Side-chain replacements in a nanobody directed at a copper-binding protein

The starting design is a 119-residue nanobody (VHH) that sits with all three CDR loops against a patch of strands and loops on a plastocyanin/azurin family copper-binding protein from Aliamphritea. No design described here has been made or assayed; the structures and the effects on binding are all predictions.

Target sequence, possibly one domain of the protein: MKISLMLVVVMGLAGVNSFAQEYEIGQKNKEFTVKELTVRVGDKMTFTNQDPFFHNIYSLSESQSFDLGSYPKGNQRSVVAEKPGTLTVECAIHPNMQMTIHVEE

Starting design: QVQLVESGGGLVQPGGSLRLSCAASGSISSLELVGWYRQAPGEQRESVASMSRRDETVYADSVKGRFTISRDNAKNTVALQMNSLKPEDTAVYYCHASKFSRGRITQYWGQGTQVTVSS

A model of the two together, with the target as the first chain:
């Protein structure tokens, strides 16, 4: 194995790291369809409302906070994992509707 | 603190129309949801129509195509246009709003206005 292959691998790794994973999470019957999920920094989480009423998506987690607003059935909201840590994701409208996303480097 | 006051209720014949109005004591443009609930005697209060900050709407199946929610942010009012009214629409109608701030939800309710649909 030559050192020139190591340099090509480094450039290839930079190019390979441009592809993020996407995850779809449903909100149905006032619950998340996935209660616990592990993702990496740069991955995209998309939340789809499957109920005939409004849902919300927010997190007050230290690593990343957001509020994506309220949206009706069939609509989606997305967020990209920006930092390692644990995200507790909730719906503001429905108490006890909660999931955990573990973000790894 | 937001206070909500409904008006426009009354007695109407089947097939008639009414327009309900809800005046808010503060800005409605920042509220998470605004909307209308109703409660008939002996029944649970049910959602009729609601609207998000982005003007997205949800209607109860029993009123779709007959009722239209709207808002006027300049006047801080929310309206419910009710067409093709049926006796089963007879209820007290409540203006409702929710405010979301820092993971906390606060709900505001009006005192209600009576709608009676009877021949």
């Amino acid at each position: 194995m030559k050192i020139s292959l190591m340099l090509v691998v480094v450039m290839g790794l930079a190019g390979v790291n441009s592809f993020a994973q996407e995850y779809e999470i449903g909100q149905k019957n006032k619950e998340f369809t996935v209660k616990e999920l592990t993702v990496r920094v740069g991955d995209k989480m998309t939340f789809t409302n499957q109920d005939p009423f409004f849902h919300n998506i927010y997190s007050l987690s230290e690593s990343q906070s957001f509020d994506l607003g309220s949206y009706p059935k069939g609509n989606q909201r997305s967020v990209v994992a920006e930092k390692p840590g644990t995200l507790t994701v909730e719906c503001a409208i429905h108490p006890n509707m909660q999931m955990t996303i573990h973000v790894e480097e | 603190q937001v206070q909500l006051v409904e008006s426009g209720g009354g007695l109407v014949q089947p097939g008639g129309s009414l327009r309900l109005s809800c005046a808010a004591s503060g800005s409605i443009s920042s509220l998470e949801l605004v909307g209308w609930y109703r409660q008939a005697p002996g029944e649970q209060r049910e959602s009729v129509a609601s609207m998000s900050r982005r003007d997205e709407t949800v209607y109860a199946d029993s009123v779709k195509g007959r009722f239209t929610i709207s808002r006027d942010n300049a006047k801080n009012t929310v309206a419910l246009q009710m067409n093709s009214l049926k006796p089963e629409d007879t209820a007290v109608y409540y203006c409702h709003a929710s405010k979301f701030s820092r993971g906390r939800i606060t709900q505001y309710w009006g005192q209600g206005t009576q709608v009676t649909v009877s021949s």

Numbering is sequential along each chain and follows no antibody scheme. The binder's Leu33 in CDR1 and Ser50, Ser52, Glu56 and Val58 in CDR2 gather around target Phe54. Binder Glu32 hydrogen-bonds to target Ser70, while binder Glu56 hydrogen-bonds to target Asn75 and forms a salt bridge with target Arg77. In CDR3, Phe100 rests on target Ala92. Each variant carries replacements in the binder and is built from, and compared with, the best design so far.

With Glu32Ile and Gly103Ile, predicted binding is much weaker. The variant cannot be placed on the target with confidence, so its contacts are unknown. Isoleucine cannot make the hydrogen bonds that Glu32 offers target Ser70, and it adds bulk in CDR3 where Gly103 only grazes target Tyr58 and Leu60. Either change could be responsible.

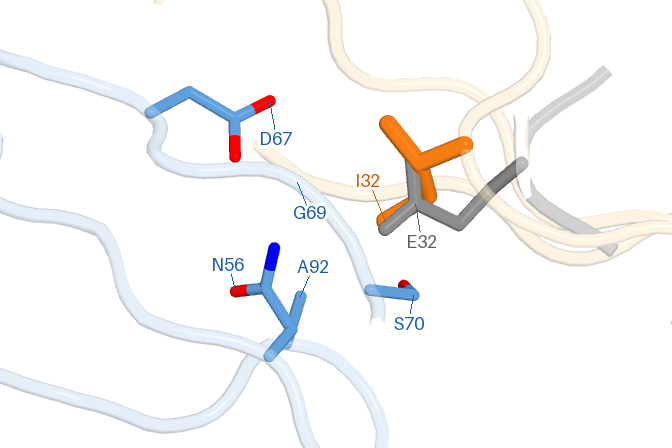
Glu32Ile near target Asn56, Asp67 and Ser70, with the old side chain gray, the new one orange and target residues blue. The close-ups each come from a single predicted structure, whose polar contacts are dashed; the text counts only contacts that most of the models share.

Glu32Ser together with Val58Ile is predicted to be severely damaging, and no reliable binding mode emerges. Serine is polar but probably too short to reach target Ser70 as glutamate does. Isoleucine adds just one carbon where Val58 lies against target Phe54 and Pro72, although even that might disturb a close fit.

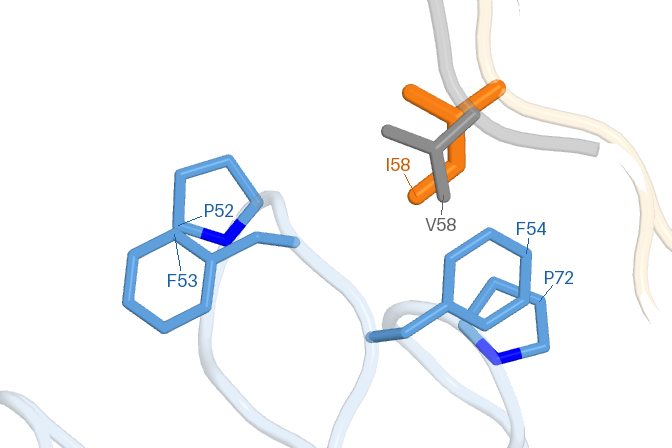
Val58Ile with target Pro52, Phe53, Phe54 and Pro72.

Combining Gly103Asp and Ile105Ser in CDR3 makes predicted binding far weaker and leaves the docking uncertain. Both original residues touch the target only lightly, Gly103 at Tyr58 and Leu60, and Ile105 at Ala92 and Ile93. These surfaces are largely nonpolar and may offer little in return for stripping water from a carboxylate or a hydroxyl.

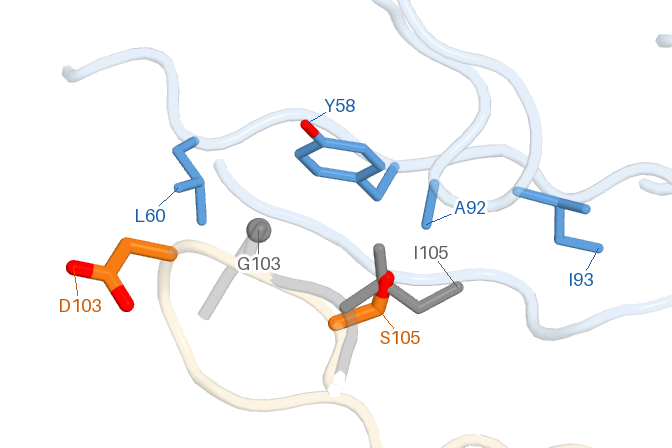
Ile105Ser and Gly103Asp, laid onto the earlier design's pose, with target Tyr58, Leu60, Ala92 and Ile93.

For Arg54Gln with Gly103Ile, predicted binding is again much weaker, without a dependable model of the complex. Glutamine removes a positive charge from CDR2 that lies close to target Arg77, which ought to ease repulsion. Suspicion therefore falls on the recurring Gly103Ile, perhaps because the loop needs glycine's small size or backbone freedom.

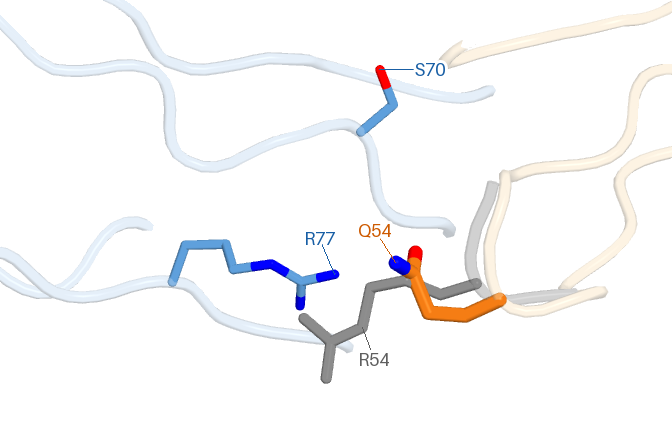
Arg54Gln with target Ser70 and Arg77.

The pairing of Leu33Ile and Ser50Tyr is predicted to be highly damaging, and the binder finds no convincing position. Both original residues contact target Phe54, and Leu33 also reaches target Ile93. Moving the branch of one side chain toward the backbone while greatly enlarging the other plausibly crowds the space that receives the target's ring.

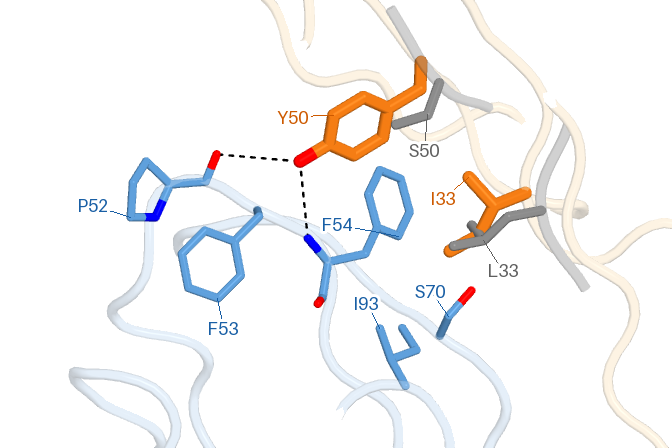
Leu33Ile and Ser50Tyr with target Phe53, Phe54, Ser70 and Ile93.

When Glu32Tyr accompanies Arg54Gln, predicted binding is far weaker and the placement is unreliable. Tyrosine can form hydrogen bonds, but its rigid ring is unlikely to reproduce those of glutamate with target Ser70. Glutamine at binder position 54 has now appeared in two poor variants, each time with a partner that could explain the loss.

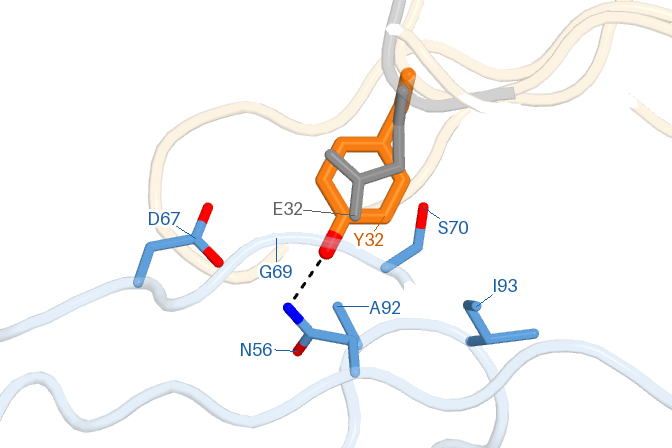
Glu32Tyr with target Asn56, Asp67, Gly69 and Ser70.

Leu33Asn and Ile105Asn together are predicted to be strongly damaging, with no trustworthy complex to inspect. Polar amides replace the hydrocarbon that lies against target Phe54 and Ile93 in CDR1 and brushes target Ala92 and Ile93 in CDR3. These target side chains offer an amide no hydrogen-bonding partner, a likely reason for the loss.

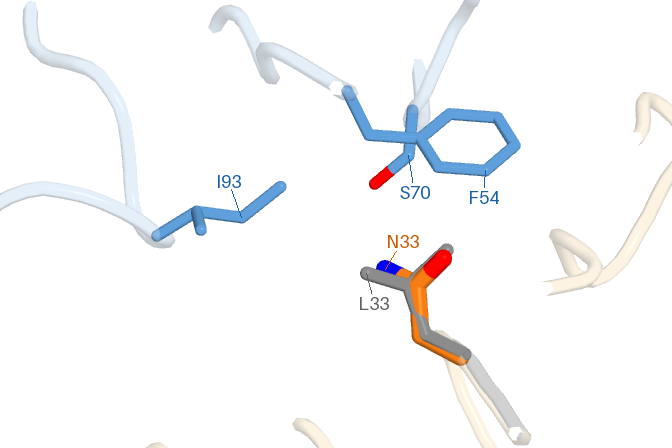
Leu33Asn, laid onto the earlier design's pose, with target Phe54, Ser70 and Ile93.

With Arg54Lys and Ile105Leu, predicted binding is much stronger, and this variant becomes the best design so far. Local contacts do not explain the gain: Lys54 still holds a positive charge near target Arg77, and Leu105 still only skims target Ala92 and Ile93. Elsewhere in this model, binder Glu32 also hydrogen-bonds to target Asn56, despite the nearby negative charge of target Asp67. Binder Val58 now reaches target Phe53, while binder Leu33 no longer presses on target Ile93. A subtle reseating is possible, but neither replacement can be credited alone.

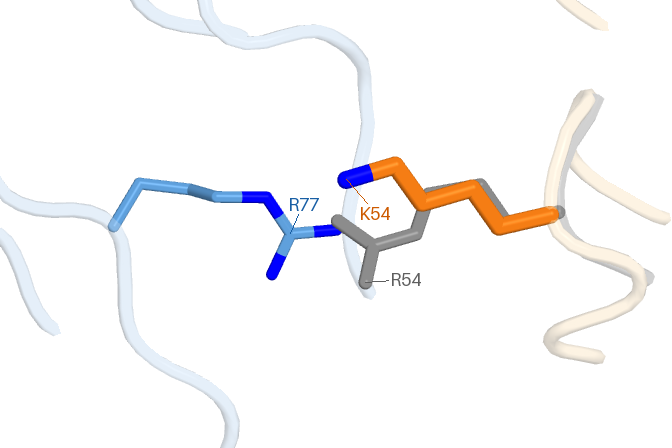
Arg54Lys with target Arg77.

Adding Val58Tyr and Gly103Glu to this design makes predicted binding far weaker, and the docking becomes uncertain. Val58 fits against target Phe53, Phe54 and Pro72, where a tyrosine ring may be too large. Glutamate, like the aspartate tried earlier, brings both a side chain and a charge toward target Tyr58 and Leu60.

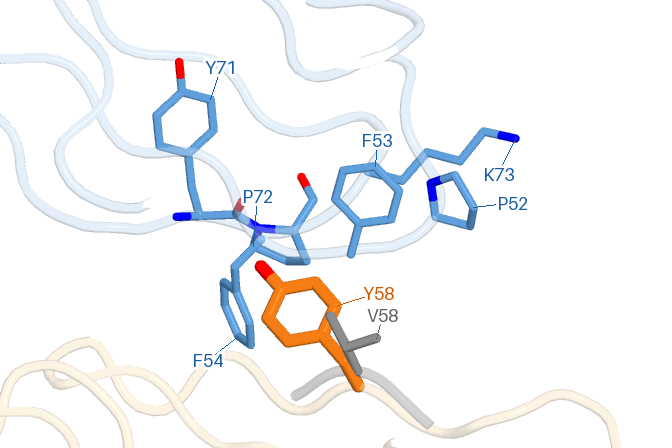
Val58Tyr, laid onto the earlier design's pose, with target Phe53, Phe54 and Pro72.

Leu33Ile with Arg102Tyr is predicted to be very damaging, although here the contacts can be examined. Whereas Arg102 in CDR3 hardly meets target Leu60, Tyr102 lies along target Leu60, Ser65, Phe66 and Asp67, and its backbone hydrogen-bonds to Asp67. Binder Ile33 keeps target Phe54 and adds Ser70, and binder Phe100 gains target Ile93. However, binder Glu32 loses its hydrogen bond to target Asn56, along with its proximity to Asp67, and binder Val58 loses target Phe53. New contacts around CDR3 apparently fail to make up for disturbing the existing fit.

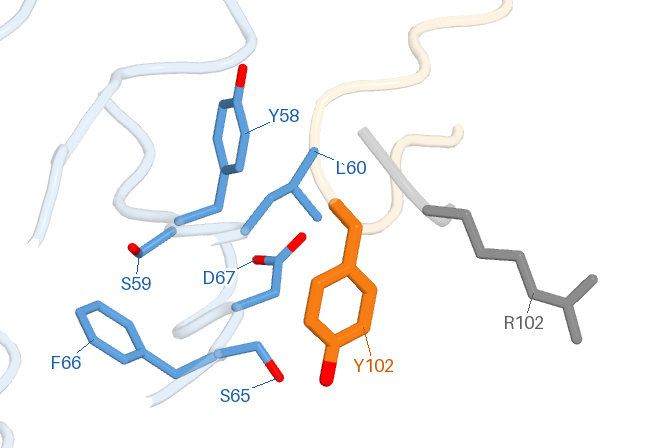
Arg102Tyr, with the old binder laid onto the new pose, beside target Leu60, Ser65, Phe66 and Asp67.

After Ser52Thr and Thr57Leu, both in CDR2, predicted binding is much weaker. The binder shifts on the target. Ser52 had rested on target Phe54, but Thr52 makes only glancing contact with it and with Ser70, Tyr71, Pro72 and Arg77. Leu57 gives up threonine's faint contact with target Phe54 and Pro72, and binder Val58 loses target Phe53. Threonine's extra methyl may push the loop out of place, though the neighboring leucine could also contribute.

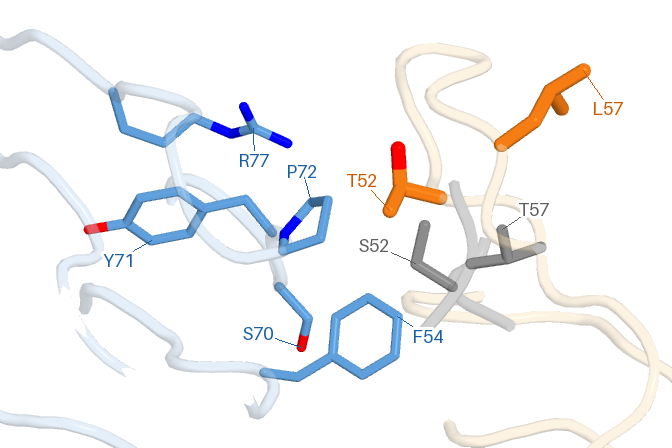
Ser52Thr and Thr57Leu with target Phe54, Ser70, Tyr71, Pro72 and Arg77.

The CDR2 combination of Arg53Lys and Lys54Val is predicted to be advantageous, and it is carried forward as the best design so far. Neither new residue contacts the target steadily. Arg53 had only brushed target Gly69, whereas Lys54 had put a like charge beside target Arg77. Relief of that repulsion is a reasonable explanation, provided the earlier glutamine variants suffered from their accompanying replacements. In this model, binder Leu105 lies firmly on target Ile93, and binder Phe100 contacts target Tyr58 as well as Ala92.

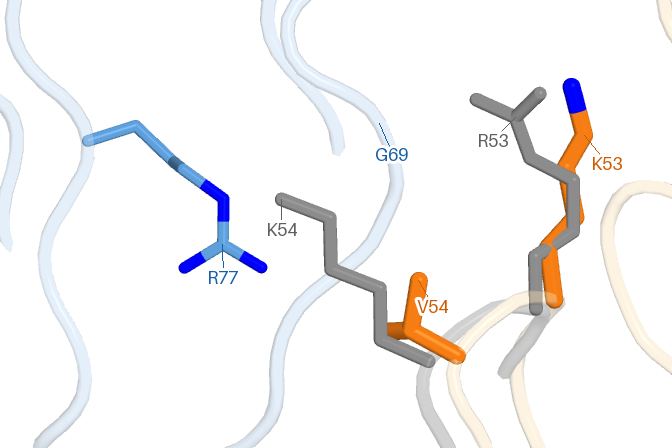
Lys54Val and Arg53Lys with target Gly69 and Arg77.

Introducing Glu32Leu and Ser52Ala leaves predicted binding far weaker, with no credible docked structure. Leucine is close to glutamate in size but cannot hydrogen-bond to target Asn56 or Ser70, and alanine removes the hydroxyl from a residue touching target Phe54. Any benefit from removing a negative charge near target Asp67 appears to be outweighed.

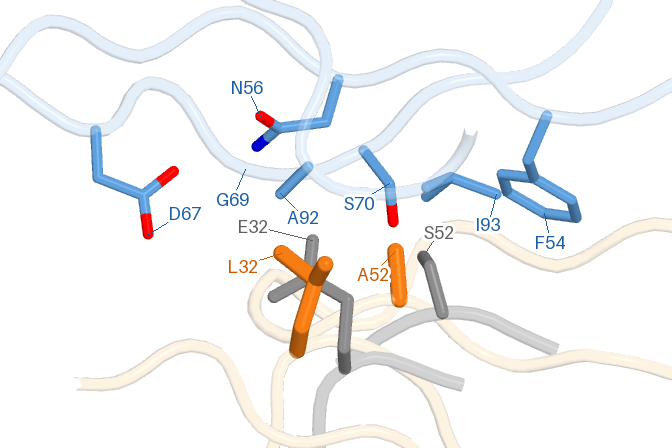
Glu32Leu and Ser52Ala with target Phe54, Asn56, Asp67 and Ser70.

Glu32Gln paired with Ser50Val is predicted to be severely damaging, and the binding mode is unresolved. Glutamine keeps the length of glutamate but swaps an accepting oxygen for a donor group, which may not suit target Asn56 and Ser70. Valine puts a branched side chain against target Phe54, so this variant cannot show that the carboxylate itself is required.

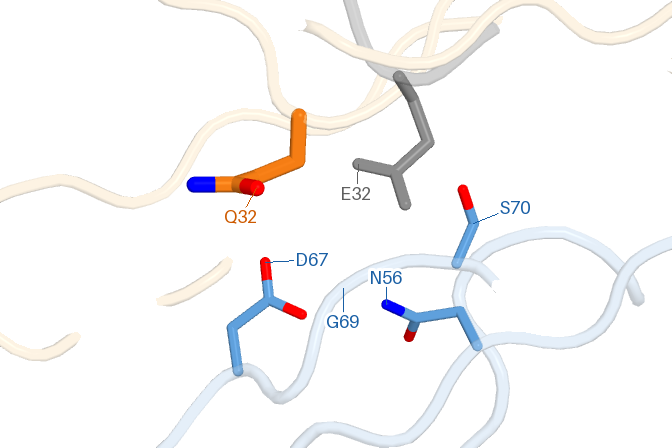
Glu32Gln with target Asn56, Asp67, Gly69 and Ser70.

With Met51Glu and Gly103His, predicted binding is much weaker and the binder's position is in doubt. Met51 in CDR2 scarcely touches target Phe54, but this position usually faces into the nanobody's core, where a charge could upset the loop. Histidine is another bulky substitute for the glycine beside target Tyr58 and Leu60.

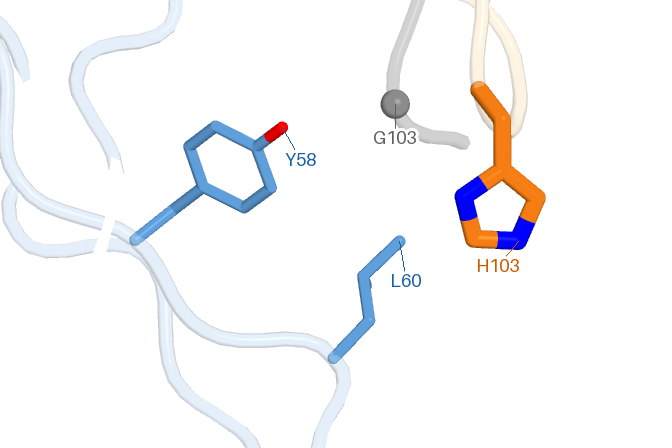
Gly103His, laid onto the earlier design's pose, with target Tyr58 and Leu60.

The aromatic replacements Val58Phe and Leu105Tyr are predicted to be highly damaging in combination, and they yield no dependable complex. Val58 already meets target Phe53, Phe54 and Pro72, and Leu105 meets target Ile93. Rings suit such nonpolar partners chemically, so size or shape is the more likely difficulty.

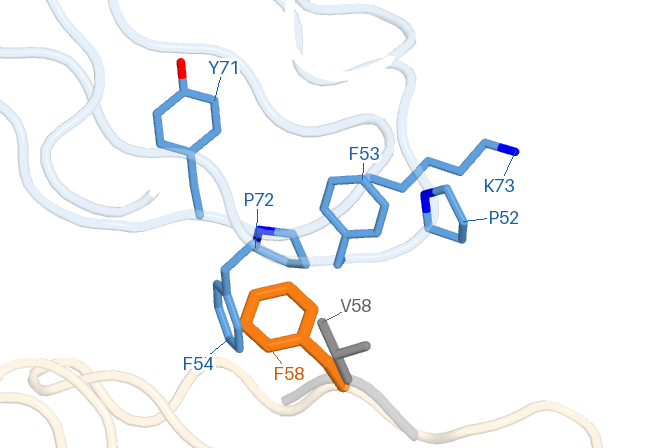
Val58Phe, laid onto the earlier design's pose, with target Phe53, Phe54 and Pro72.

For Ser50Ala with Phe100Trp, predicted binding is far weaker, and the model cannot settle on a placement. Tryptophan may overfill the space that Phe100 occupies by target Tyr58 and Ala92. Alanine is unlikely to crowd target Phe54, so if it contributes, the reason may be loss of the serine hydroxyl.

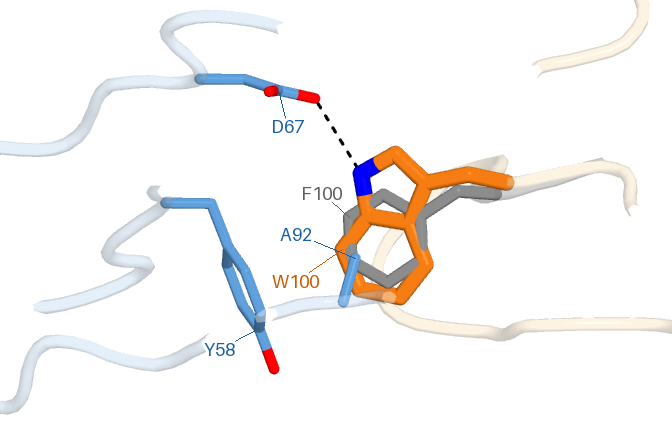
Phe100Trp with target Tyr58, Asp67 and Ala92.

Ser52Asn together with Phe100Val is predicted to be advantageous, and the variant becomes the best design so far. Asn52 keeps the contact with target Phe54 and adds a hydrogen bond to the backbone of target Ser70, which its amide may reach more readily than serine or threonine can. Val100 stays on target Ala92 but gives up Tyr58, and binder Leu105 loses its firm contact with target Ile93. The new hydrogen bond is a plausible source of the gain, although the two replacements are not tested separately.

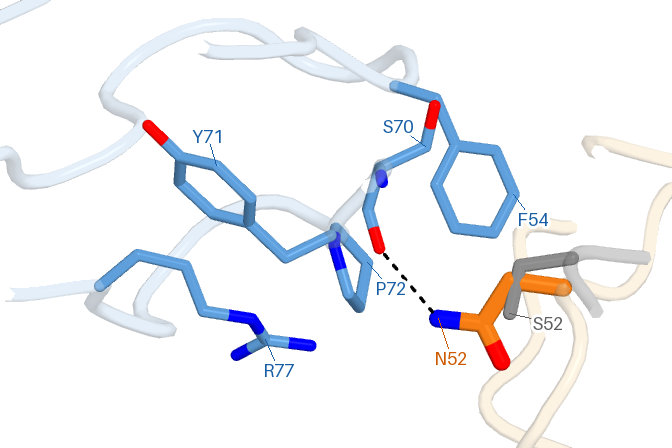
Ser52Asn with target Phe54, Ser70, Tyr71, Pro72 and Arg77.

This variant is the best design overall. It differs from the start by Ser52Asn, Arg53Lys, Arg54Val, Phe100Val and Ile105Leu, its predicted binding is much stronger, and its interface is modelled with confidence.

Final design: QVQLVESGGGLVQPGGSLRLSCAASGSISSLELVGWYRQAPGEQRESVASMNKVDETVYADSVKGRFTISRDNAKNTVALQMNSLKPEDTAVYYCHASKVSRGRLTQYWGQGTQVTVSS

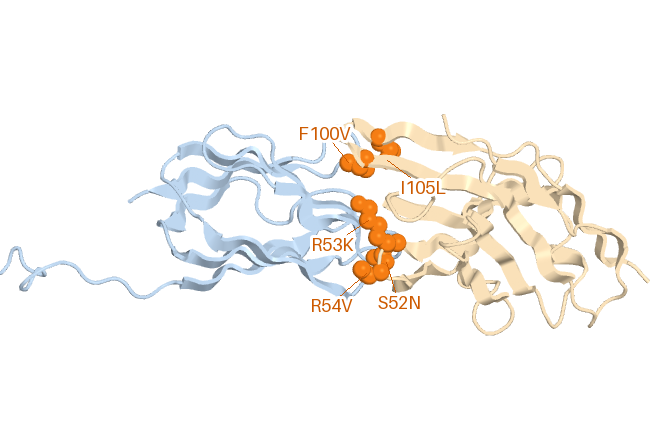
The whole final complex, with the target pale blue, the binder pale orange and the side chains that differ from the start as orange spheres.

The predictions favor a binder that surrounds target Phe54 with small or medium side chains: leucine at position 33, serine at 50, asparagine at 52 and valine at 58, the last also covering target Pro72. Beside this patch they favor hydrogen-bonding groups, with binder Glu32 engaging target Asn56 and Ser70, and binder Asn52 reaching the Ser70 backbone. Binder Glu56, which is never varied, supplies an acidic partner for target Asn75 and Arg77, and an uncharged residue at binder position 54 appears to suit that neighborhood. In CDR3, valine at 100 suffices for target Ala92, alongside glycine at 103 and leucine at 105.

The predictions argue against replacing binder Glu32, Leu33, Ser50 or Gly103, enlarging Val58, and placing polar or aromatic residues at 105. Because every variant changes two positions, these are inferences from recurring patterns. Taken together, they favor a close fit around target Phe54 and well-placed hydrogen bonds over added bulk.